Mutating a minibinder against Snodgrassella YbeY

An aspartate on a beta strand, next to a patch of phenylalanines and aliphatic side chains, marks this site on the endoribonuclease YbeY from Snodgrassella. The structures and binding effects below may be believable, but all are computed and none is measured.

Target sequence: MKVAKKKPVLQHLNQVFSLNVDNRSSANHIPVLNQWRQWIWQTCKNSYKRANIAILLCDEEEARQFNHDFRHKDYATNVLSFALNEGENMYLPDSGGLNGDLIFCPQVIEKEAMAQHKPLIAHYAHLTVHGTLHLMGYDHIDDEEAEIMEALEIRILHQLGYANPYTQDEY

Starting binder, a 74-residue minibinder: MIRVYQISETITAVEEGDFLYISAPGEPVRVVDLRERPFNVVPVAGYRLAVIVFNTDNRRPVRFHLRRLREDDR

Predicted structure:
């Protein structure tokens, strides 16, 4: 008996979500492509019908230099979010989708996970959801905005099967 | 192979081989070597232009972000 198979959910996701990941860091324990894809899409799928995201992982020295040169900040950060609609002076490739870049520093992320006693992959998941919300225009400049953004992070991470990241930030 | 990027109304970049040539009206051409660093920040036309180079599979995508040189977010 022959049984016709329906196309899997992954084929539909590839039609609406383009993701590139480039590891220019020295780190060996980073998320695989499907993990990045699930984390980002779970975060943005209810607000955007398409997404085009690029991920770059780089070492601490390069992350610090970029943050200094582009943002006038003198530190390496765990994740930087860059929306392509930043400033009205750029030609946007697709105004109906989420477009942007996430830049991770594995050295900082690994140190944070160890210091907070978190599984490394769970920490990446949190930072990816966090960074994707930033691409979507969320911020945490004041306490009310921070509460809204953190509540979204907790809900999205729970849907992905991860614990509340803020109960472990007490250290 | 040559790729042309229209980054904004006034900023154009041309990728030829391993080099990116960035131009704007009334300014000297800026050159970025795409092999050395994943990030380059170039002042052009009143902006900081971030040039981000990805080394994936069969391609070397280049992505651009602009931020005003005289930024005052306070």
């Amino acid at each position: 008996m022959k049984v016709a198979k329906k196309k899997p959910v992954l084929q539909h996701l590839n039609q609406v979500f383009s993701l590139n990941v480039d590891n220019r860091s020295s780190a060996n324990h980073i998320p695989v492509l499907n993990q990045w894809r699930q984390w980002i899409w779970q975060t943005c799928k209810n607000s955007y019908k398409r997404a085009n995201i690029a991920i770059l992982l780089c070492d601490e020295e390069e992350a610090r230099q970029f943050n200094h040169d582009f943002r006038h900040k003198d530190y390496a950060t765990n994740v930087l979010s860059f929306a392509l609609n930043e400033g009205e002076n750029m030609y946007l490739p697709d105004s109906g989708g989420l477009n942007g870049d996430l830049i991770f520093c594995p050295q900082v992320i690994e140190k944070e996970a160890m210091a907070q006693h978190k599984p490394l992959i769970a920490h990446y998941a949190h930072l990816t959801v966090h960074g994707t919300l930033h691409l979507m225009g969320y911020d945490h400049i004041d306490d009310e905005e921070a509460e809204i953004m953190e509540a979204l992070e907790i809900r999205i991470l729970h849907q992905l099967g991860y614990a509340n990241p803020y109960t472990q930030d007490e250290y | 192979m040559i790729r042309v990027y229209q980054i904004s109304e006034t900023i154009t970049a041309v990728e030829e081989g391993d080099f990116l040539y960035i131009s704007a009206p009334g300014e000297p051409v800026r050159v970025v070597d795409l092999r050395e660093r994943p990030f380059n920040v170039v002042p052009v036309a009143g902006y900081r232009l971030a040039v981000i180079v990805f080394n994936t599979d069969n391609r070397r995508p280049v992505r651009f972000h602009l931020r005003r040189l005289r930024e005052d977010d306070r």

Each step mutates the parent, the best binder so far, and is compared with it.

1. The binder's Phe39 lies against the target's Leu56, Cys58, Glu62, Phe66 and Ile103. Phe54 covers target Asp22 and Ala54 through Leu56, and Asn55 makes a backbone hydrogen bond to Asp22. Would F39L+F54H+N55R be predicted to mature affinity? Yes, modelled affinity matures, and this becomes the parent. Leu39 keeps the hydrophobic partners Leu56, Phe66 and Ile103, while His54 hydrogen-bonds to target Asp101. Arg55 keeps the backbone bond, though it nears the like-charged target Arg24. Giving the aspartate another polar partner may help, but no mutation is isolated.

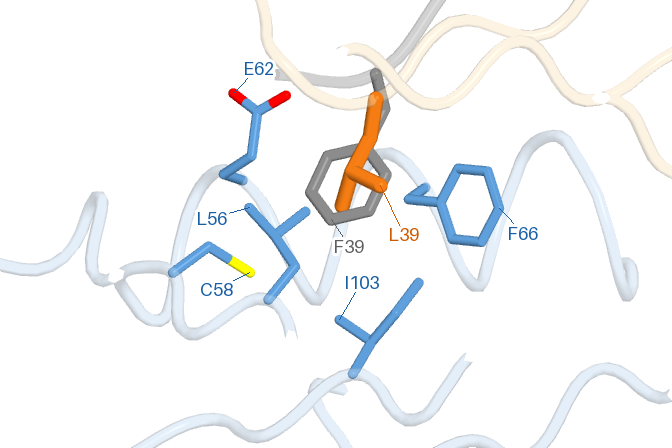
F39L beside target Leu56, Phe66 and Ile103, with the old side chain gray, the new one orange and target residues blue. These views use one predicted model apiece and draw its polar contacts as dashes; a bond that most other predictions lack is treated as absent in the text.

2. Binder Pro38 rests on the target's Arg24, Leu56 and Glu62, and Val53 bonds to Arg24 through its backbone. What is P38S+V53M predicted to do to the interaction? It loosens it. Ser38 hydrogen-bonds to Arg24 and Glu62, but position 53 loses its bond, and binder Arg37 loses its salt bridge to Glu62. Proline's rigidity may help position this loop.

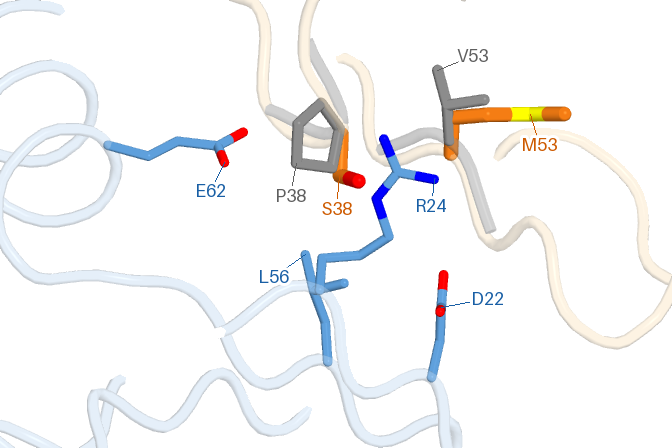
P38S+V53M near target Asp22, Arg24, Leu56 and Glu62.

3. Binder Arg48 hydrogen-bonds to the target's Phe70 backbone and His72. Arg63 forms a salt bridge with target Asp101 and bonds to the Gly100 backbone, while Arg67 lies against target Phe70 and Arg71. Does R48F+R63K+R67W sacrifice predicted binding strength? Yes, a great deal, and no reliable complex emerges. Lysine keeps the charge but lacks arginine's spread of hydrogen-bond donors, which could matter, as could the added aromatics.

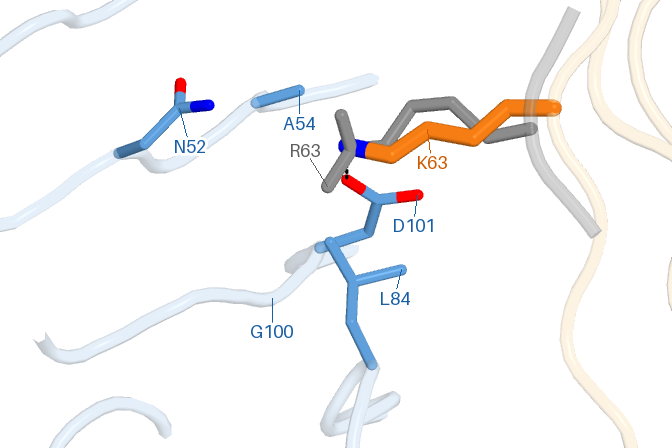
R63K with target Ala54, Gly100 and Asp101.

4. Binder Leu39 sits on the target's Leu56, Phe66 and Ile103, while Asp57 has no lasting contact. What would you expect from L39P+D57N? Expect much weaker binding, with no dependable placement on the target. Proline has less reach and no backbone NH, so it probably disturbs both the packing and its own strand.

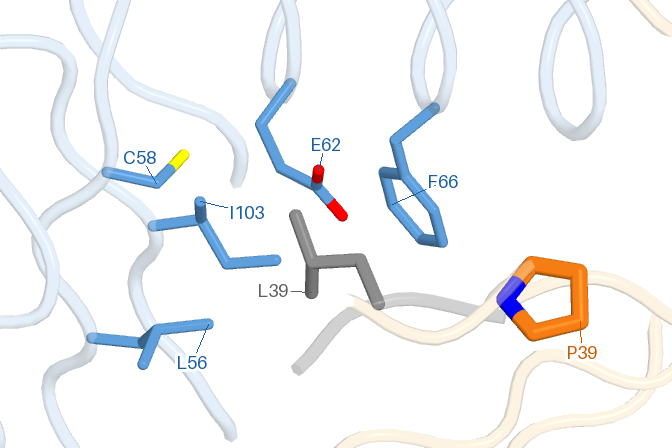
L39P, overlaid on the parent's pose, near target Leu56, Phe66 and Ile103.

5. Binder His65 touches the target's Phe82 and Leu84 and hydrogen-bonds to Asp101. Phe64 and Arg74 only graze the target. Does F64W+H65Y+R74K weaken the predicted interaction? No, it is essentially unaffected, and the parent stays. Tyr65 keeps the Asp101 bond and also covers target Ala83, Trp64 reaches target Glu88, and Lys74 remains peripheral. The added contact brings no clear net gain.

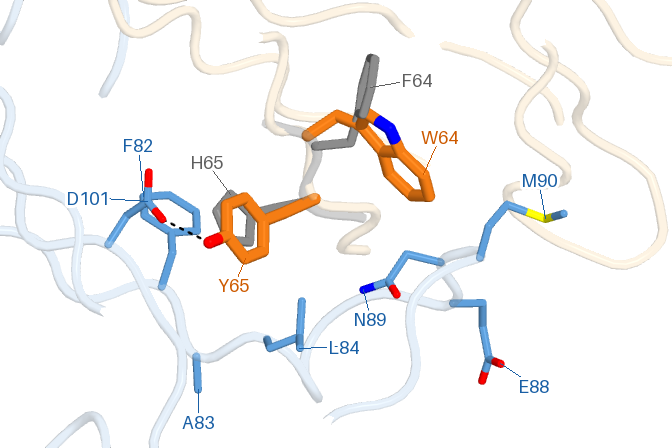
F64W+H65Y near target Phe82, Ala83, Glu88 and Asp101.

6. Binder Ile52 leans on the target's Asp101, His65 hydrogen-bonds to it, and Phe64 skims target Leu84. Would I52L+F64M+H65K count as affinity-maturing in the model? No, it erodes predicted affinity. Leu52 reaches target Phe82 and Ile103, and Met64 makes little contact. Lys65 pairs with target Glu86 instead of Asp101, and binder Arg63 loses its Gly100 bond. A thinner network around the aspartate may be the cost.

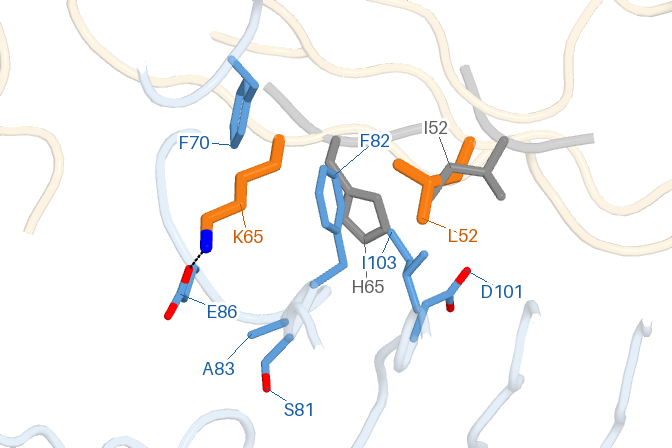
I52L+H65K near target Phe82, Glu86, Asp101 and Ile103.

7. Binder Arg63 pairs with the target's Asp101, and Arg67 rests on target Phe70 and Arg71. What should R63E+R67N do to the interaction? It loosens the predicted interaction greatly, leaving no credible pose. Glutamate would face a like charge at Asp101, a likely cause, although position 67 changes here too, as in step 3.

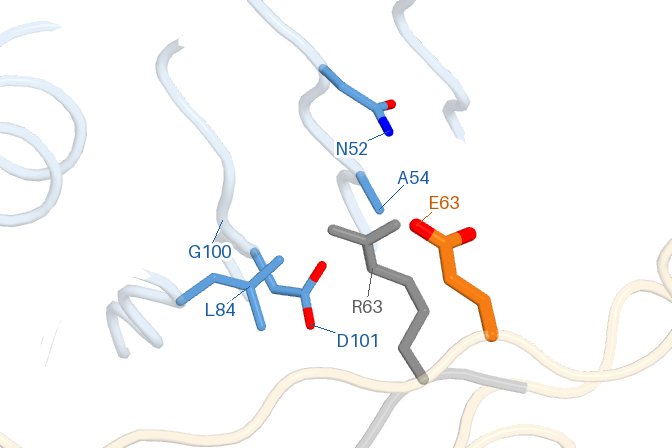
R63E with target Ala54, Gly100 and Asp101.

8. Binder Leu39 occupies the hydrophobic patch, Arg48 bonds to the target's Phe70 and His72, Leu49 brushes Phe70, and Arg55 lies along target Arg24. Does L39M+R48I+L49I+R55Q give up modelled strength? Yes, some is sacrificed. Met39 extends to target Cys58 and Glu62, and Ile49 stays marginal. Ile48 keeps only the Phe70 packing, and Gln55 keeps only its backbone bond to target Asp22. The lost contacts may outweigh methionine's reach.

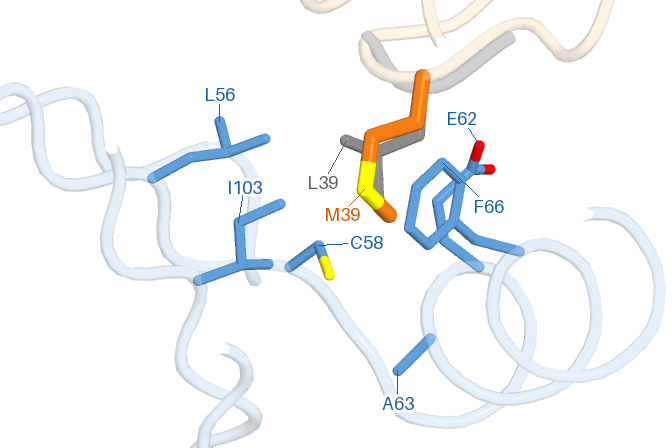
L39M among target Leu56, Cys58, Glu62, Phe66 and Ile103.

9. Binder Leu39, Arg48 and Arg55 sit as before, and Thr56 touches the target's Asn20. What would you expect if L39F+R48L+R55N+T56N were tested? Expect weaker binding, probably. Phe39 regains its starting contacts, Leu48 packs against target Phe70, Asn55 keeps the backbone bond, and Asn56 hardly reaches Asn20. Binder Arg37 loses its salt bridge to target Glu62. Undoing much of step 1 may contribute, but the causes cannot be separated.

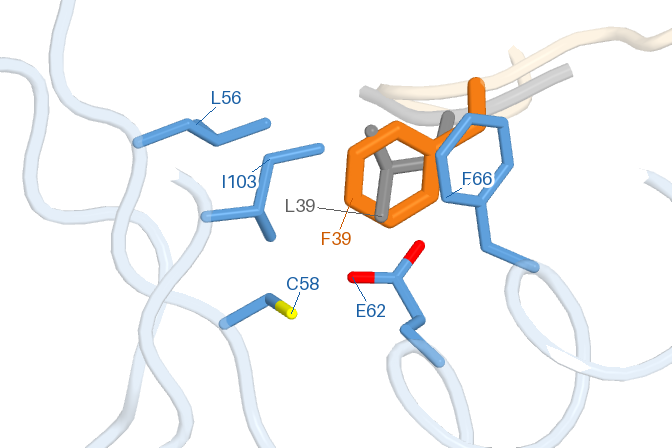
L39F among target Leu56, Cys58, Glu62, Phe66 and Ile103.

10. Binder Val29 has no regular target contact, Thr56 touches the target's Asn20, and His65 spans target Phe82, Leu84 and Asp101. Does V29T+T56I+H65Y weaken the modelled interaction? No, it tightens, and this becomes the parent. Thr29 stays clear of the target and Ile56 stays on Asn20. Tyr65 adds Ala83 packing and hydrogen bonds to the Phe82 and Asp101 backbones. Those bonds, absent in step 5, may help, but tyrosine brought no gain there, so the accompanying mutations may matter.

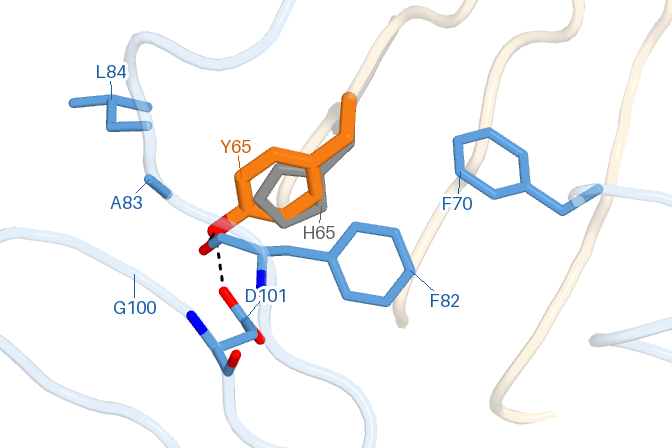
H65Y with target Phe82, Ala83, Leu84 and Asp101.

11. Binder Arg48 bonds to the target's Phe70 and His72, Ala50 nestles against target Phe66 and Phe70, and Leu66 touches target Glu88. Would R48S+A50Y+L66N be expected to mature affinity? No, predicted affinity erodes sharply. Ser48 loses contact, Tyr50 reaches target Phe82, and Asn66 bonds to the Glu88 backbone. The binder shifts, pulling its Val41 off Phe66 and breaking Tyr65's bond to Phe82. Tyrosine may be too bulky for alanine's space.

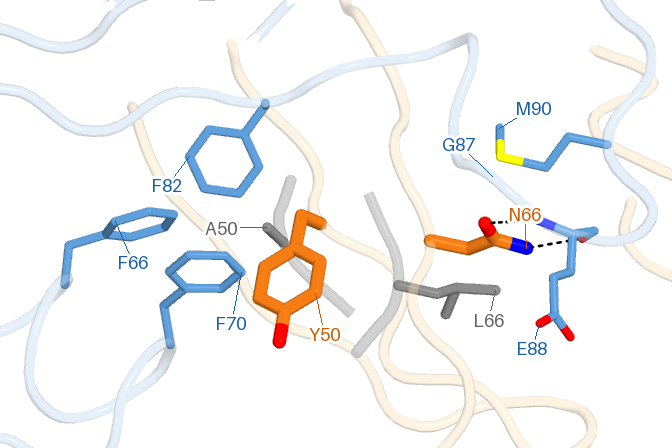
A50Y+L66N near target Phe66, Phe70, Phe82, Glu88 and Met90.

12. Binder Val41 meets the target's Phe66, Asp69 and Phe70, Tyr47 hydrogen-bonds to target Glu88, and Tyr65 bonds to target Phe82 and Asp101. What does the model say V41M+Y47N+Y65W does to the interaction? It loosens it severely, and no trustworthy pose remains. Tryptophan lacks tyrosine's hydroxyl, methionine may crowd the target helix, and asparagine may fall short of Glu88.

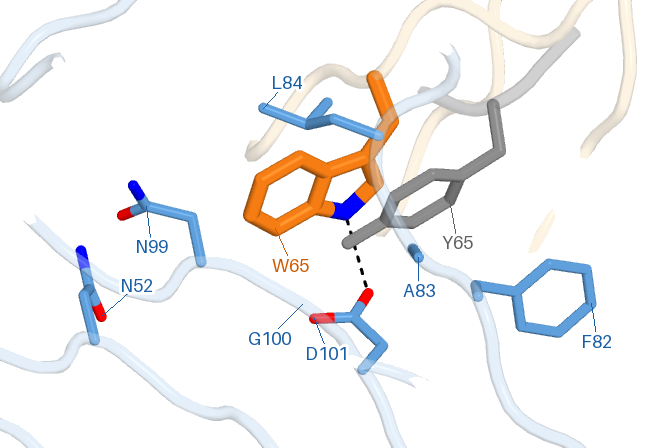
Y65W near target Phe82, Ala83, Leu84 and Asp101.

13. Binder Asn40 grazes the target's Phe66, while Ile52 packs against target Phe82, Asp101 and Ile103. Does N40Y+I52V sacrifice computed binding strength? Yes, it does. Tyr40 gains no real contact, Val52 only skims the surface, and binder Tyr65 loses its bond to Phe82. The shorter valine probably leaves a gap.

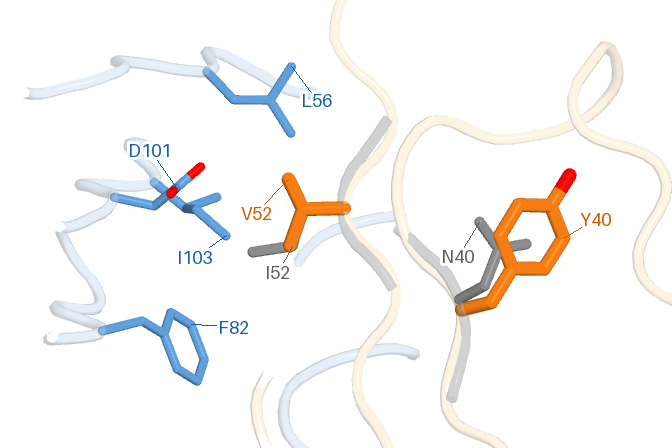
N40Y+I52V near target Leu56, Phe82, Asp101 and Ile103.

14. Binder Arg37 forms a salt bridge with the target's Glu62, and Ala50 fits against target Phe66 and Phe70. What would you expect from R37Q+A50Q? Expect far weaker binding, with no convincing complex. Glutamine removes the charge at 37 and puts a larger, polar group against the aromatic rings at 50. Either could be responsible, and the latter echoes step 11.

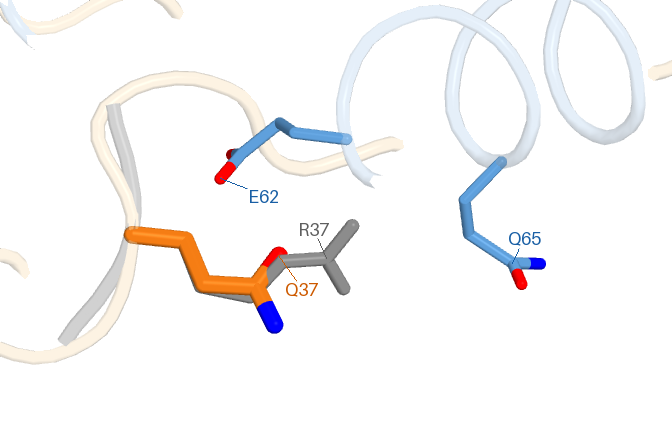
R37Q, overlaid on the parent's pose, near target Glu62 and Gln65.

15. Binder Val41 rests on the target's Phe66, Asp69 and Phe70, Tyr47 bonds to target Glu88, and Ile56 touches target Asn20. Does V41T+Y47M+I56M weaken the predicted interaction? Yes, drastically, and the binder cannot be placed with confidence. Threonine brings a hydroxyl to a largely nonpolar contact, and Met47 cannot replace tyrosine's hydrogen bond. Step 12 also changes both 41 and 47, so their roles remain entangled.

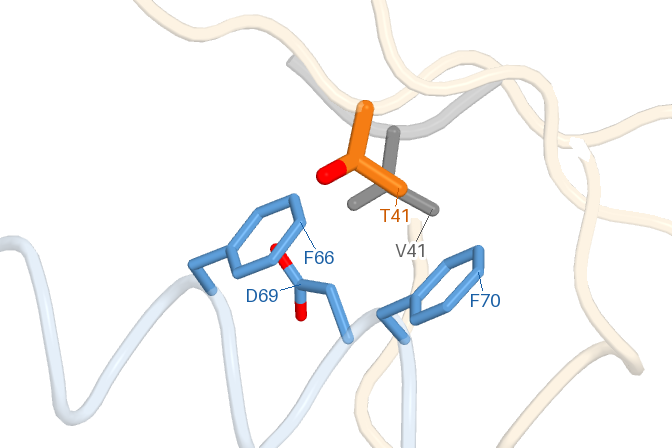
V41T, overlaid on the parent's pose, near target Phe66, Asp69 and Phe70.

16. Neither Pro61 nor Asp72 of the binder has a persistent target contact. Would P61D+D72E be predicted to mature affinity? Yes, it matures modelled affinity, and this becomes the parent. Neither new residue engages the target, although binder Arg63 adjusts to bond with target Asn52 and touch Ala54. The contacts do not clearly explain the gain.

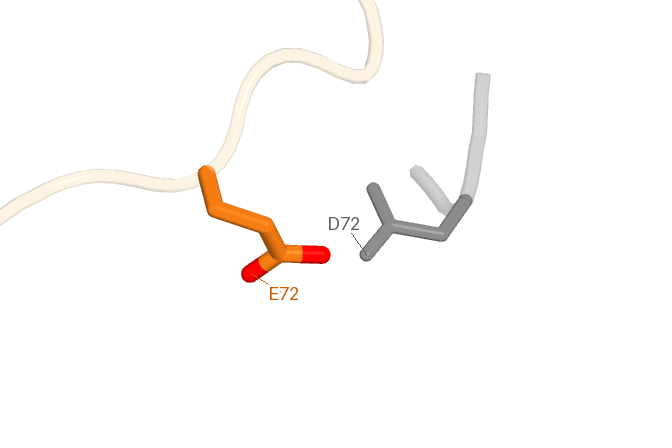
D72E, with the parent overlaid on the new pose and no target residue close enough to draw.

17. Binder Glu9 grazes the target's Tyr91, Arg48 lies on target Phe70 and bonds to His72, and Arg60 and Val62 make no stable contact. What is E9R+R48L+R60F+V62P predicted to do to the interaction? It tightens it, and the mutations are kept. Leu48 holds Phe70 without the His72 bond, Arg9 brushes target Met90, and Phe60 and Pro62 stay off the target. Binder Leu39 gains a backbone bond to target Glu62. The cause is unclear, but Arg48 appears dispensable, so its loss alone is unlikely to explain the earlier declines.

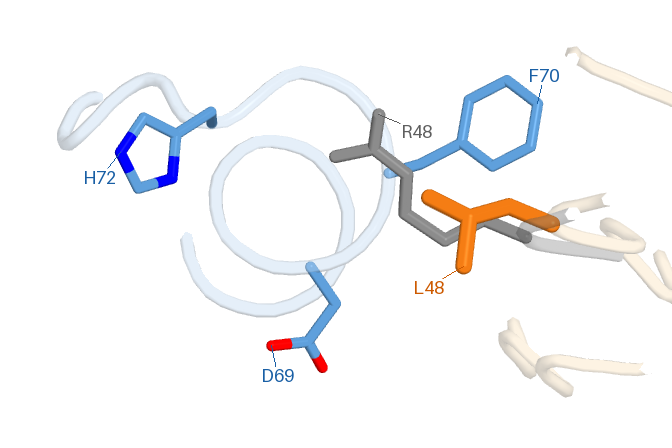
R48L beside target Asp69, Phe70 and His72.

The best design overall carries the mutations of steps 1, 10, 16 and 17. It is predicted to bind far better than the start, with a confidently modelled interface.

Final binder: MIRVYQISRTITAVEEGDFLYISAPGEPTRVVDLRERPLNVVPVAGYLLAVIVHRIDNRFDPRFYLRRLREEDR

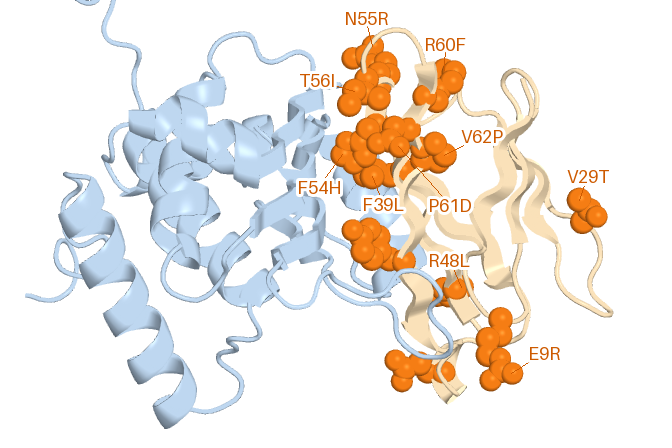
The final complex, with the target pale blue, the binder pale orange and side chains that differ from the start as orange spheres.

Because mutations always come in groups, preferences at single positions are inferences. The predictions favor surrounding the target's Asp101 with hydrogen-bond donors: binder His54, Arg63 and Tyr65. On the target's Leu56, Phe66, Phe70, Phe82 and Ile103, they favor fitted nonpolar side chains: binder Leu39, Val41, Ala50 and Ile52, with leucine acceptable at 48. At the edges, binder Arg37 pairs with target Glu62 beside a rigid Pro38, and the backbones of binder Val53 and Arg55 bond to target Arg24 and Asp22.

The predictions disfavor proline at binder position 39, a larger residue at 50, a shorter one at 52, and lysine or tryptophan at 65. They also disfavor replacing Arg63 together with Arg67, or Val41 together with Tyr47.